# Refining a minibinder against a RelE/ParE family toxin

The target, a type II toxin-antitoxin system RelE/ParE family toxin from Alphaproteobacteria: MSRAVLAPIAERDLLQIVRWIAQDNPAVAMAFRDALNDIATSIGNHPEIGVVKSCLASPSTRFLTIKGFPYVVVYTTDKTPPLIVRVIHGARDFPEVLRDL

The 86-residue starting binder: SNEKDRFFLRFLVEQARSKAELQKEAYKNGKATKDLRDHLRENLKSVKEMAPPYIEKVGDEELEKELLSAIDEALEVLEKYPPQDE

Structure prediction before any mutation:
Amino acid sequence: MSRAVLAPIAERDLLQIVRWIAQDNPAVAMAFRDALNDIATSIGNHPEIGVVKSCLASPSTRFLTIKGFPYVVVYTTDKTPPLIVRVIHGARDFPEVLRDL
Amino acid sequence: SNEKDRFFLRFLVEQARSKAELQKEAYKNGKATKDLRDHLRENLKSVKEMAPPYIEKVGDEELEKELLSAIDEALEVLEKYPPQDE
Repeated sequence: MSRAVLAPIAERDLLQIVRWIAQDNPAVAMAFRDALNDIATSIGNHPEIGVVKSCLASPSTRFLTIKGFPYVVVYTTDKTPPLIVRVIHGARDFPEVLRDL
Repeated sequence: SNEKDRFFLRFLVEQARSKAELQKEAYKNGKATKDLRDHLRENLKSVKEMAPPYIEKVGDEELEKELLSAIDEALEVLEKYPPQDE
């Protein structure tokens, strides 16, 4: 079983999001952690599960919303296992956030 | 009194241990690549870099020892289970 791996920037995204949520509600922060872990497993098993957005990124880059949270996982299938390159708030300006990917 | 910061430190312990488990699992399955190890090493560095403000605020020597040990043990796992694509 291959689980998607977090790039260094995505790891920092995760740590910062968990810290932010935990300041209000640690139980919700645990739910976020569990949801992201489940998504990393799902991406590893089914790299095609996320959506391609051709006007935002290359076809190897896919987007998957974290159910129950306003966050989007951005990952690439160019690597084995797949690489999560960002975890970003869905209200962010995706072209701006992704310009350097 | 620093219950939320203590929660975050325990989360960091879990992150360090998770990286060790990912490396072990990859190695057992013949999928431990140099790229995976490099990413996991950088992930552990991020955990280590984020910890100090929370270690200072919480002041729990047992939890600090547990976190630093988890990070060191995870780094040792990365060396014990070397890449299989080189």

The target's site was mainly helical, with nonpolar L14, L15, V18 and M30 among charged E11, R12, R19 and R33, and it extended to the N-terminal loop. Two binder helices faced it.

All structures and outcomes here were computed, and none was measured. Each candidate made two swaps in the parent sequence, the best design up to that point.

## 1. F11→A and E25→R

In binder helix 1, F11 lay against target L14, L15, V18 and R33, while E25 grazed target M1. The candidate was a far poorer predicted binder and was dropped. It had no reliable pose, plausibly because alanine could not replace the ring's broad nonpolar surface.

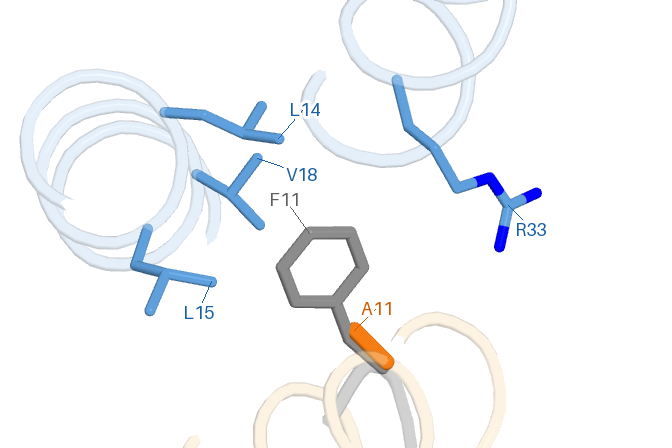
F11→A overlaid on the parent's pose near target L14, L15, V18 and R33, with the old side chain gray, the new orange and target residues blue. These views use one predicted model apiece and draw its polar contacts as dashes; only those that persist from model to model count as bonds in the text.

## 2. K4→Y and L40→M

Binder K4, early in helix 1, hydrogen-bonded to the backbone of target Q23 and touched P26; L40 in helix 2 had no lasting target contact. Predicted binding was far poorer, so the parent stayed. No dependable pose emerged, although losing lysine's hydrogen bond may have contributed.

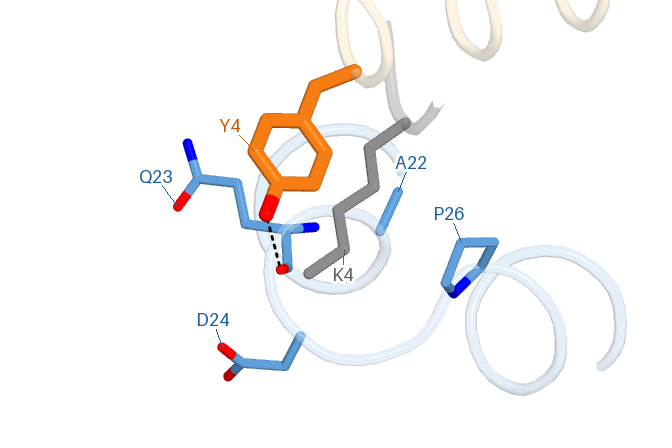
K4→Y beside target A22, Q23, D24 and P26.

## 3. E14→R and Y54→L

Binder E14 in helix 1 formed a salt bridge with target R33, and Y54 in helix 2 rested on target R19. This pair was discarded as a far poorer predicted binder. Its placement was uncertain, leaving repulsion between arginines and lost aromatic packing as possible causes.

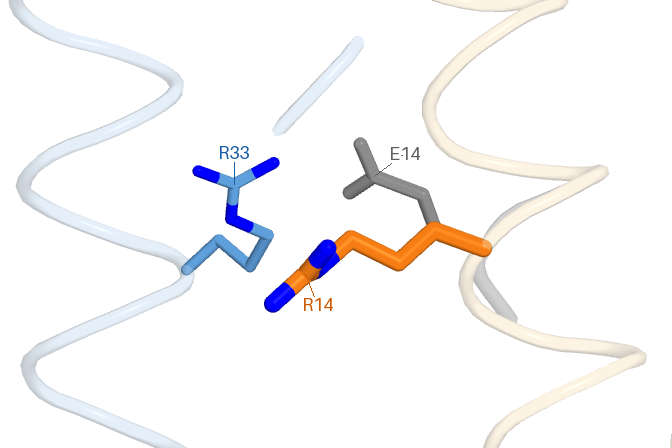
E14→R overlaid on the parent's pose near target R33.

## 4. N29→E and V47→I

Binder N29, at the end of helix 1, brushed target M1, while V47 in helix 2 just reached target E11 and L15. The result, a better predicted binder, became the parent sequence. E29 packed against target M1 and hydrogen-bonded to its backbone, whereas I47 remained marginal. Securing the target's terminus may have helped, but neither swap was tested alone.

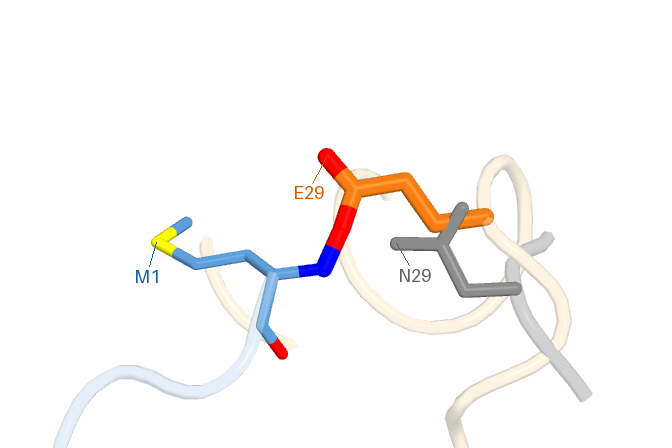
N29→E beside target M1.

## 5. F8→Y and L22→E

In binder helix 1, F8 touched target L15 and R19, and L22 leaned on target R3. Predicted binding was better, and both swaps were kept. Y8 hydrogen-bonded to the backbone of target L15 and contacted V18 and R19; E22 added a salt bridge to target R3. Each apparently supplied a polar partner while preserving packing.

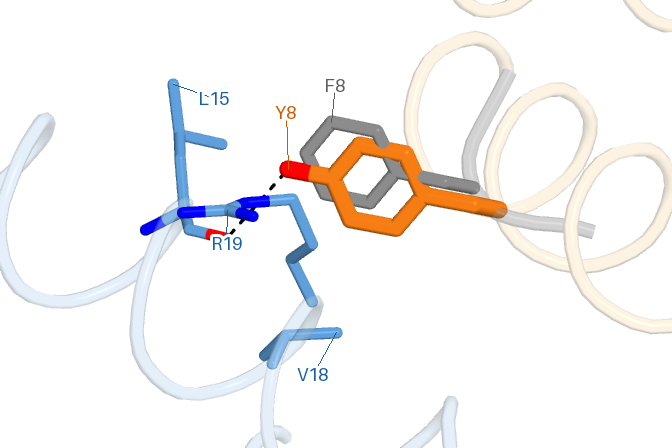
F8→Y beside target L15, V18 and R19.

## 6. E29→K and K31→S

Binder E29 held the backbone of target M1, and loop residue K31 skimmed target M1 and S2. The candidate was a comparable predicted binder, so the parent stood. K29 lost the backbone bond while S31 gained a hydrogen bond to target S2, perhaps an even trade.

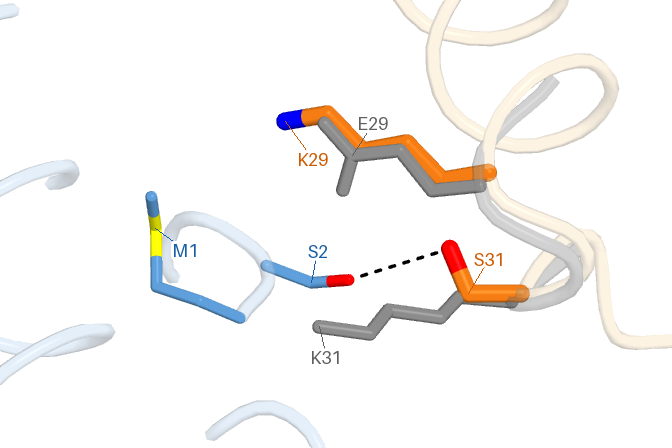
E29→K and K31→S beside target M1 and S2.

## 7. S46→A and M50→L

In binder helix 2, S46 lightly touched target P8, E11, R12 and L15, and M50 met target L15. Predicted binding hardly changed, and neither swap was kept. A46 settled against target R12, and L50 preserved the L15 contact, suggesting that leucine could stand in for methionine.

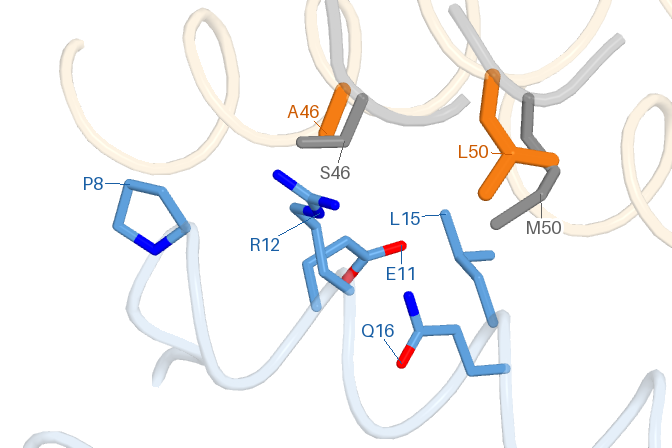
S46→A and M50→L beside target P8, E11, R12, L15 and Q16.

## 8. Q15→V and E42→V

Binder Q15 in helix 1 hydrogen-bonded to target E11; E42 in helix 2 lay against target P8. The swaps gave a far poorer predicted binder and were dropped. V42 still met target P8, but V15 exchanged the hydrogen bond for contact with target L15. That lost bond, or valine's low helix propensity, may explain the decline.

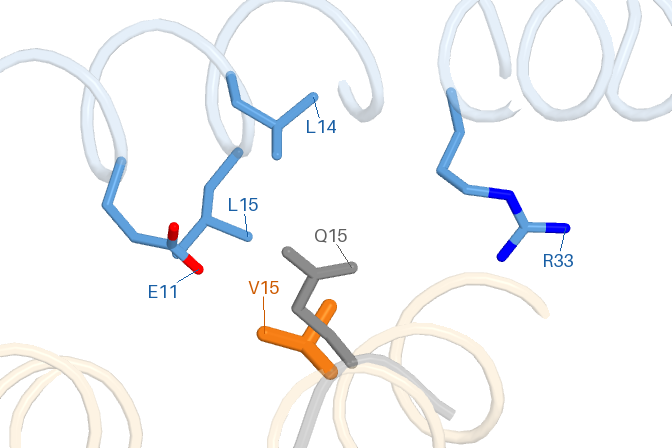
Q15→V beside target E11, L14, L15 and R33.

## 9. L12→F and S46→V

Binder L12 in helix 1 scarcely reached target L15, and S46 sat loosely by target P8, E11, R12 and L15. This candidate was a better predicted binder and became the parent sequence. F12 packed against target L15, and V46 against target P8, E11 and R12. Binder D5 also gained a salt bridge with target R19. The larger nonpolar side chains probably filled spare room, though their separate shares were unknown.

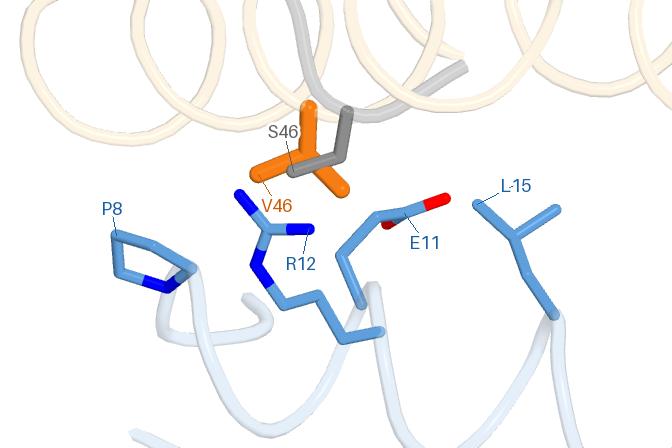
S46→V beside target P8, E11, R12 and L15.

## 10. E14→D and E49→S

Binder E14 formed a salt bridge with target R33, as did E49 in helix 2 with target R12. Predicted binding was about the same, and the parent was retained. Both bridges disappeared, suggesting that they added little, as is common for ion pairs exposed to water.

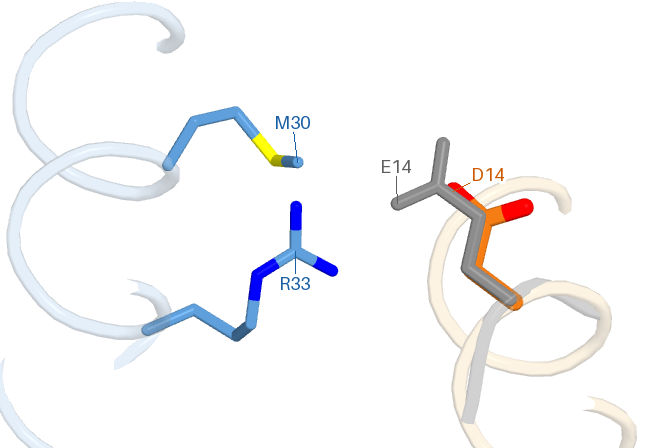
E14→D beside target M30 and R33.

## 11. F11→D and E42→R

Binder F11 now touched target L14, L15, V18, M30 and R33, while E42 met target P8. A far poorer predicted binder resulted and was set aside. It could not be placed reliably; burying aspartate's charge in a largely nonpolar patch was a likely cost, although R42 may have contributed.

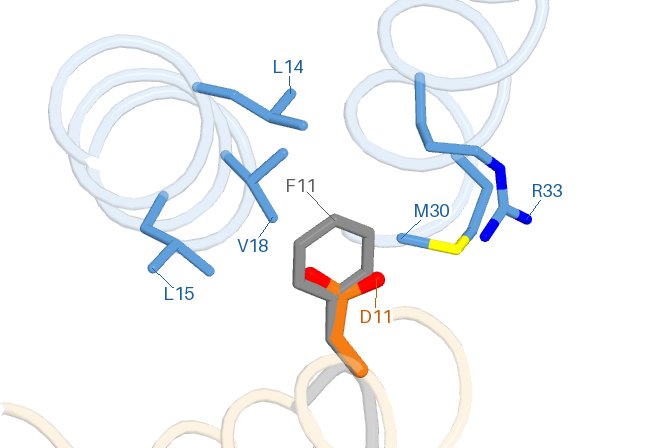
F11→D overlaid on the parent's pose near target L14, L15, V18, M30 and R33.

## 12. E14→D and E25→S

Binder E14 paired with target R33, and E25 made glancing contact with target M1. Neither better nor poorer as a predicted binder, the candidate was not adopted. D14 only brushed target M30, and S25 had no steady partner. Again the R33 bridge seemed dispensable.

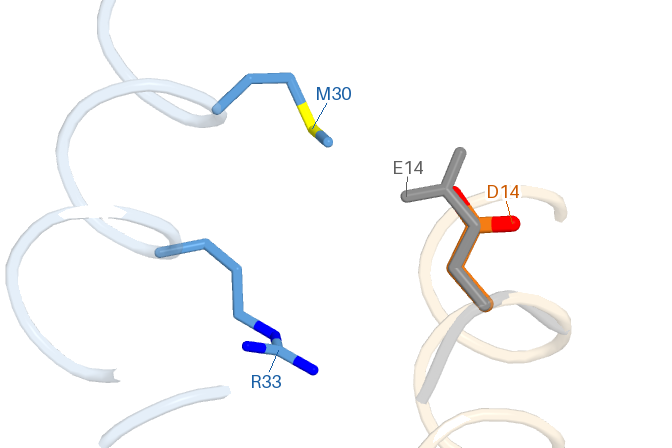
E14→D with target M30 and R33.

## 13. E14→T and E29→M

Binder E14 bridged to target R33, and E29 bonded to the backbone of target M1. Predicted binding stayed level, leaving the parent in place. T14 and M29 touched the same partners without those polar links. This packing, with a new hydrogen bond from binder Q15 to target R33, may have compensated.

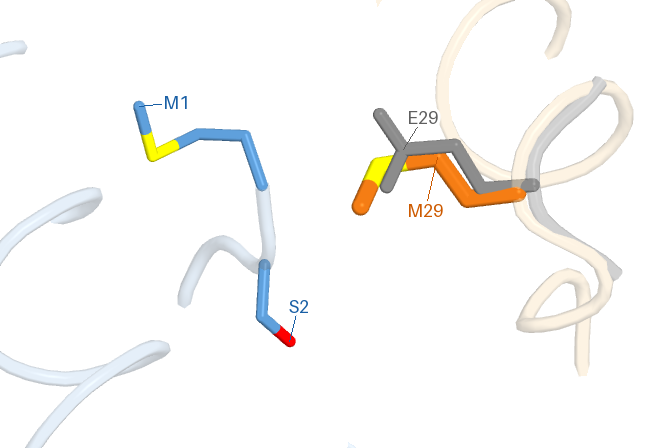
E29→M beside target M1 and S2.

## 14. K4→L and E42→Y

Binder K4 hydrogen-bonded to the backbone of target Q23, and E42 rested on target P8. The candidate was rejected as a far poorer predicted binder. No trustworthy pose showed why, but leucine's side chain cannot donate a hydrogen bond, and tyrosine may have fitted badly against the proline.

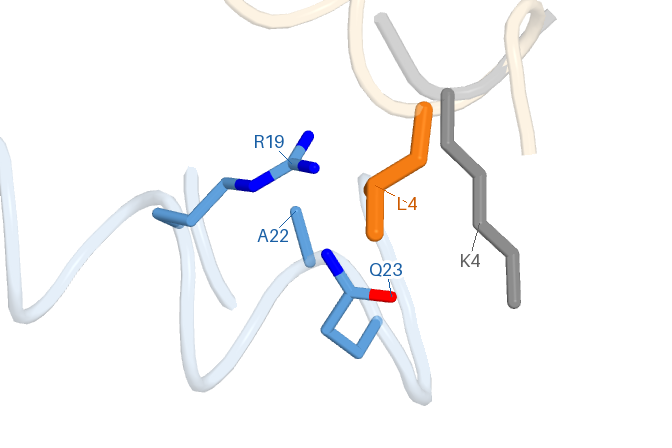
K4→L overlaid on the parent's pose near target R19, A22 and Q23.

## 15. F11→W and E29→R

Binder F11 occupied the nonpolar patch, and E29 held target M1. Predicted binding proved far poorer, so the parent remained. W11 touched target V18, A29, M30 and R33 but lost L14 and L15, suggesting that the larger ring fitted badly. R29 scarcely reached target M1, and the binder's loop lost hydrogen bonds to target S2 and T80, so either swap could have been responsible.

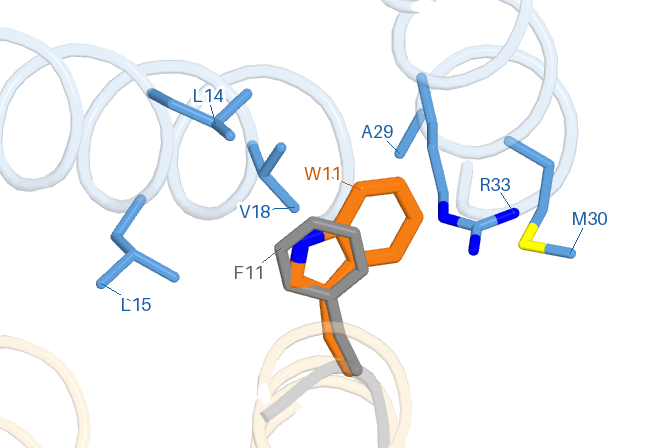
F11→W beside target L14, L15, V18, A29, M30 and R33.

## 16. Y8→Q and K19→Y

In binder helix 1, Y8 contacted target L15, V18 and R19, and K19 formed a salt bridge with target E11. This was a far poorer predicted binder and went no further. Q8 kept the backbone bond to target L15 but lost packing against L15 and V18; Y19 offered target E11 only a hydrogen bond. Hydrogen bonds alone apparently could not replace the ring and the charge together.

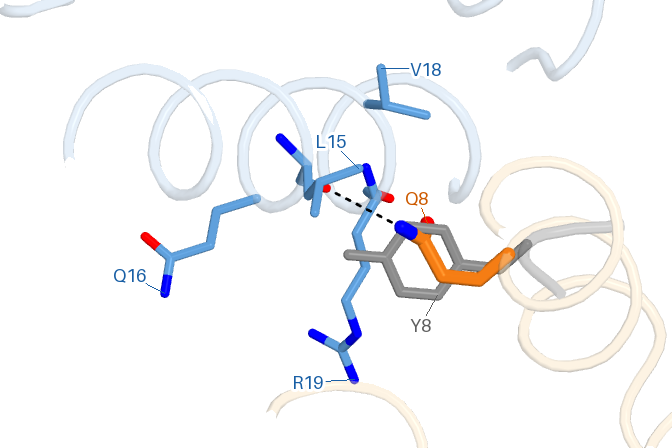
Y8→Q beside target L15, Q16, V18 and R19.

## 17. E49→A and M50→E

Binder E49 paired with target R12, and M50 lay against target R12 and L15. The candidate was a similar predicted binder, and the parent was kept. A49 lost contact, but E50 took over the salt bridge and preserved the packing, which probably balanced the change.

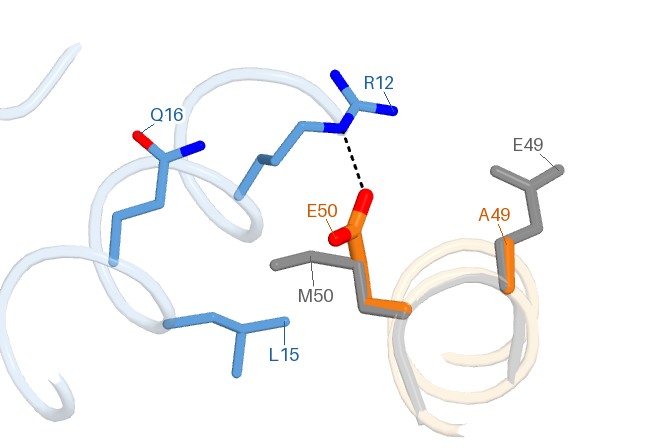
M50→E and E49→A beside target R12, L15 and Q16.

## The final design and what the target favored

The best design, a far better predicted binder than the start, carried F8→Y, L12→F, L22→E, N29→E, S46→V and V47→I.

Its sequence: SNEKDRFYLRFFVEQARSKAEEQKEAYKEGKATKDLRDHLRENLKVIKEMAPPYIEKVGDEELEKELLSAIDEALEVLEKYPPQDE

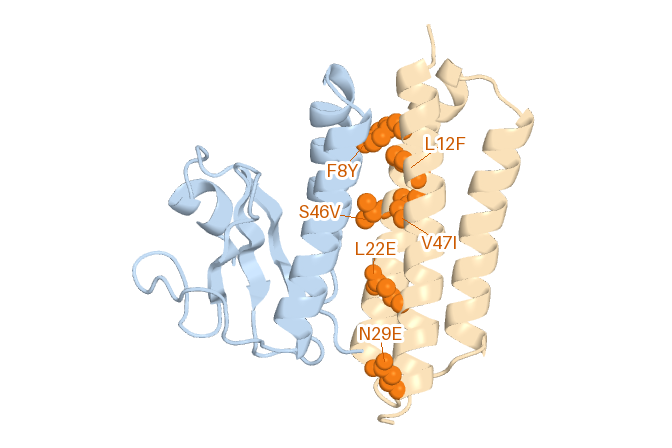
The final complex, with the target pale blue, the binder pale orange and side chains that differ from the start as orange spheres.

Because swaps came in pairs, preferences at single positions remained inferences. The predictions favored an aromatic cluster of binder Y8, F11 and F12 on the patch around target L15, with nonpolar V46 near target P8. They also favored binder E22 and E29 facing target R3 and M1, and keeping binder K4 by target Q23 and binder Q15 and K19 by target E11.

Binder positions 14, 29, 49 and 50 tolerated several side chains, and the salt bridges to target R12 and R33 appeared optional. The predictions weighed against making binder F11 tiny, charged or bulkier, and against removing the ring at position 8. Every candidate that replaced binder K4, Q15, K19, E42 or Y54 was also a far poorer predicted binder.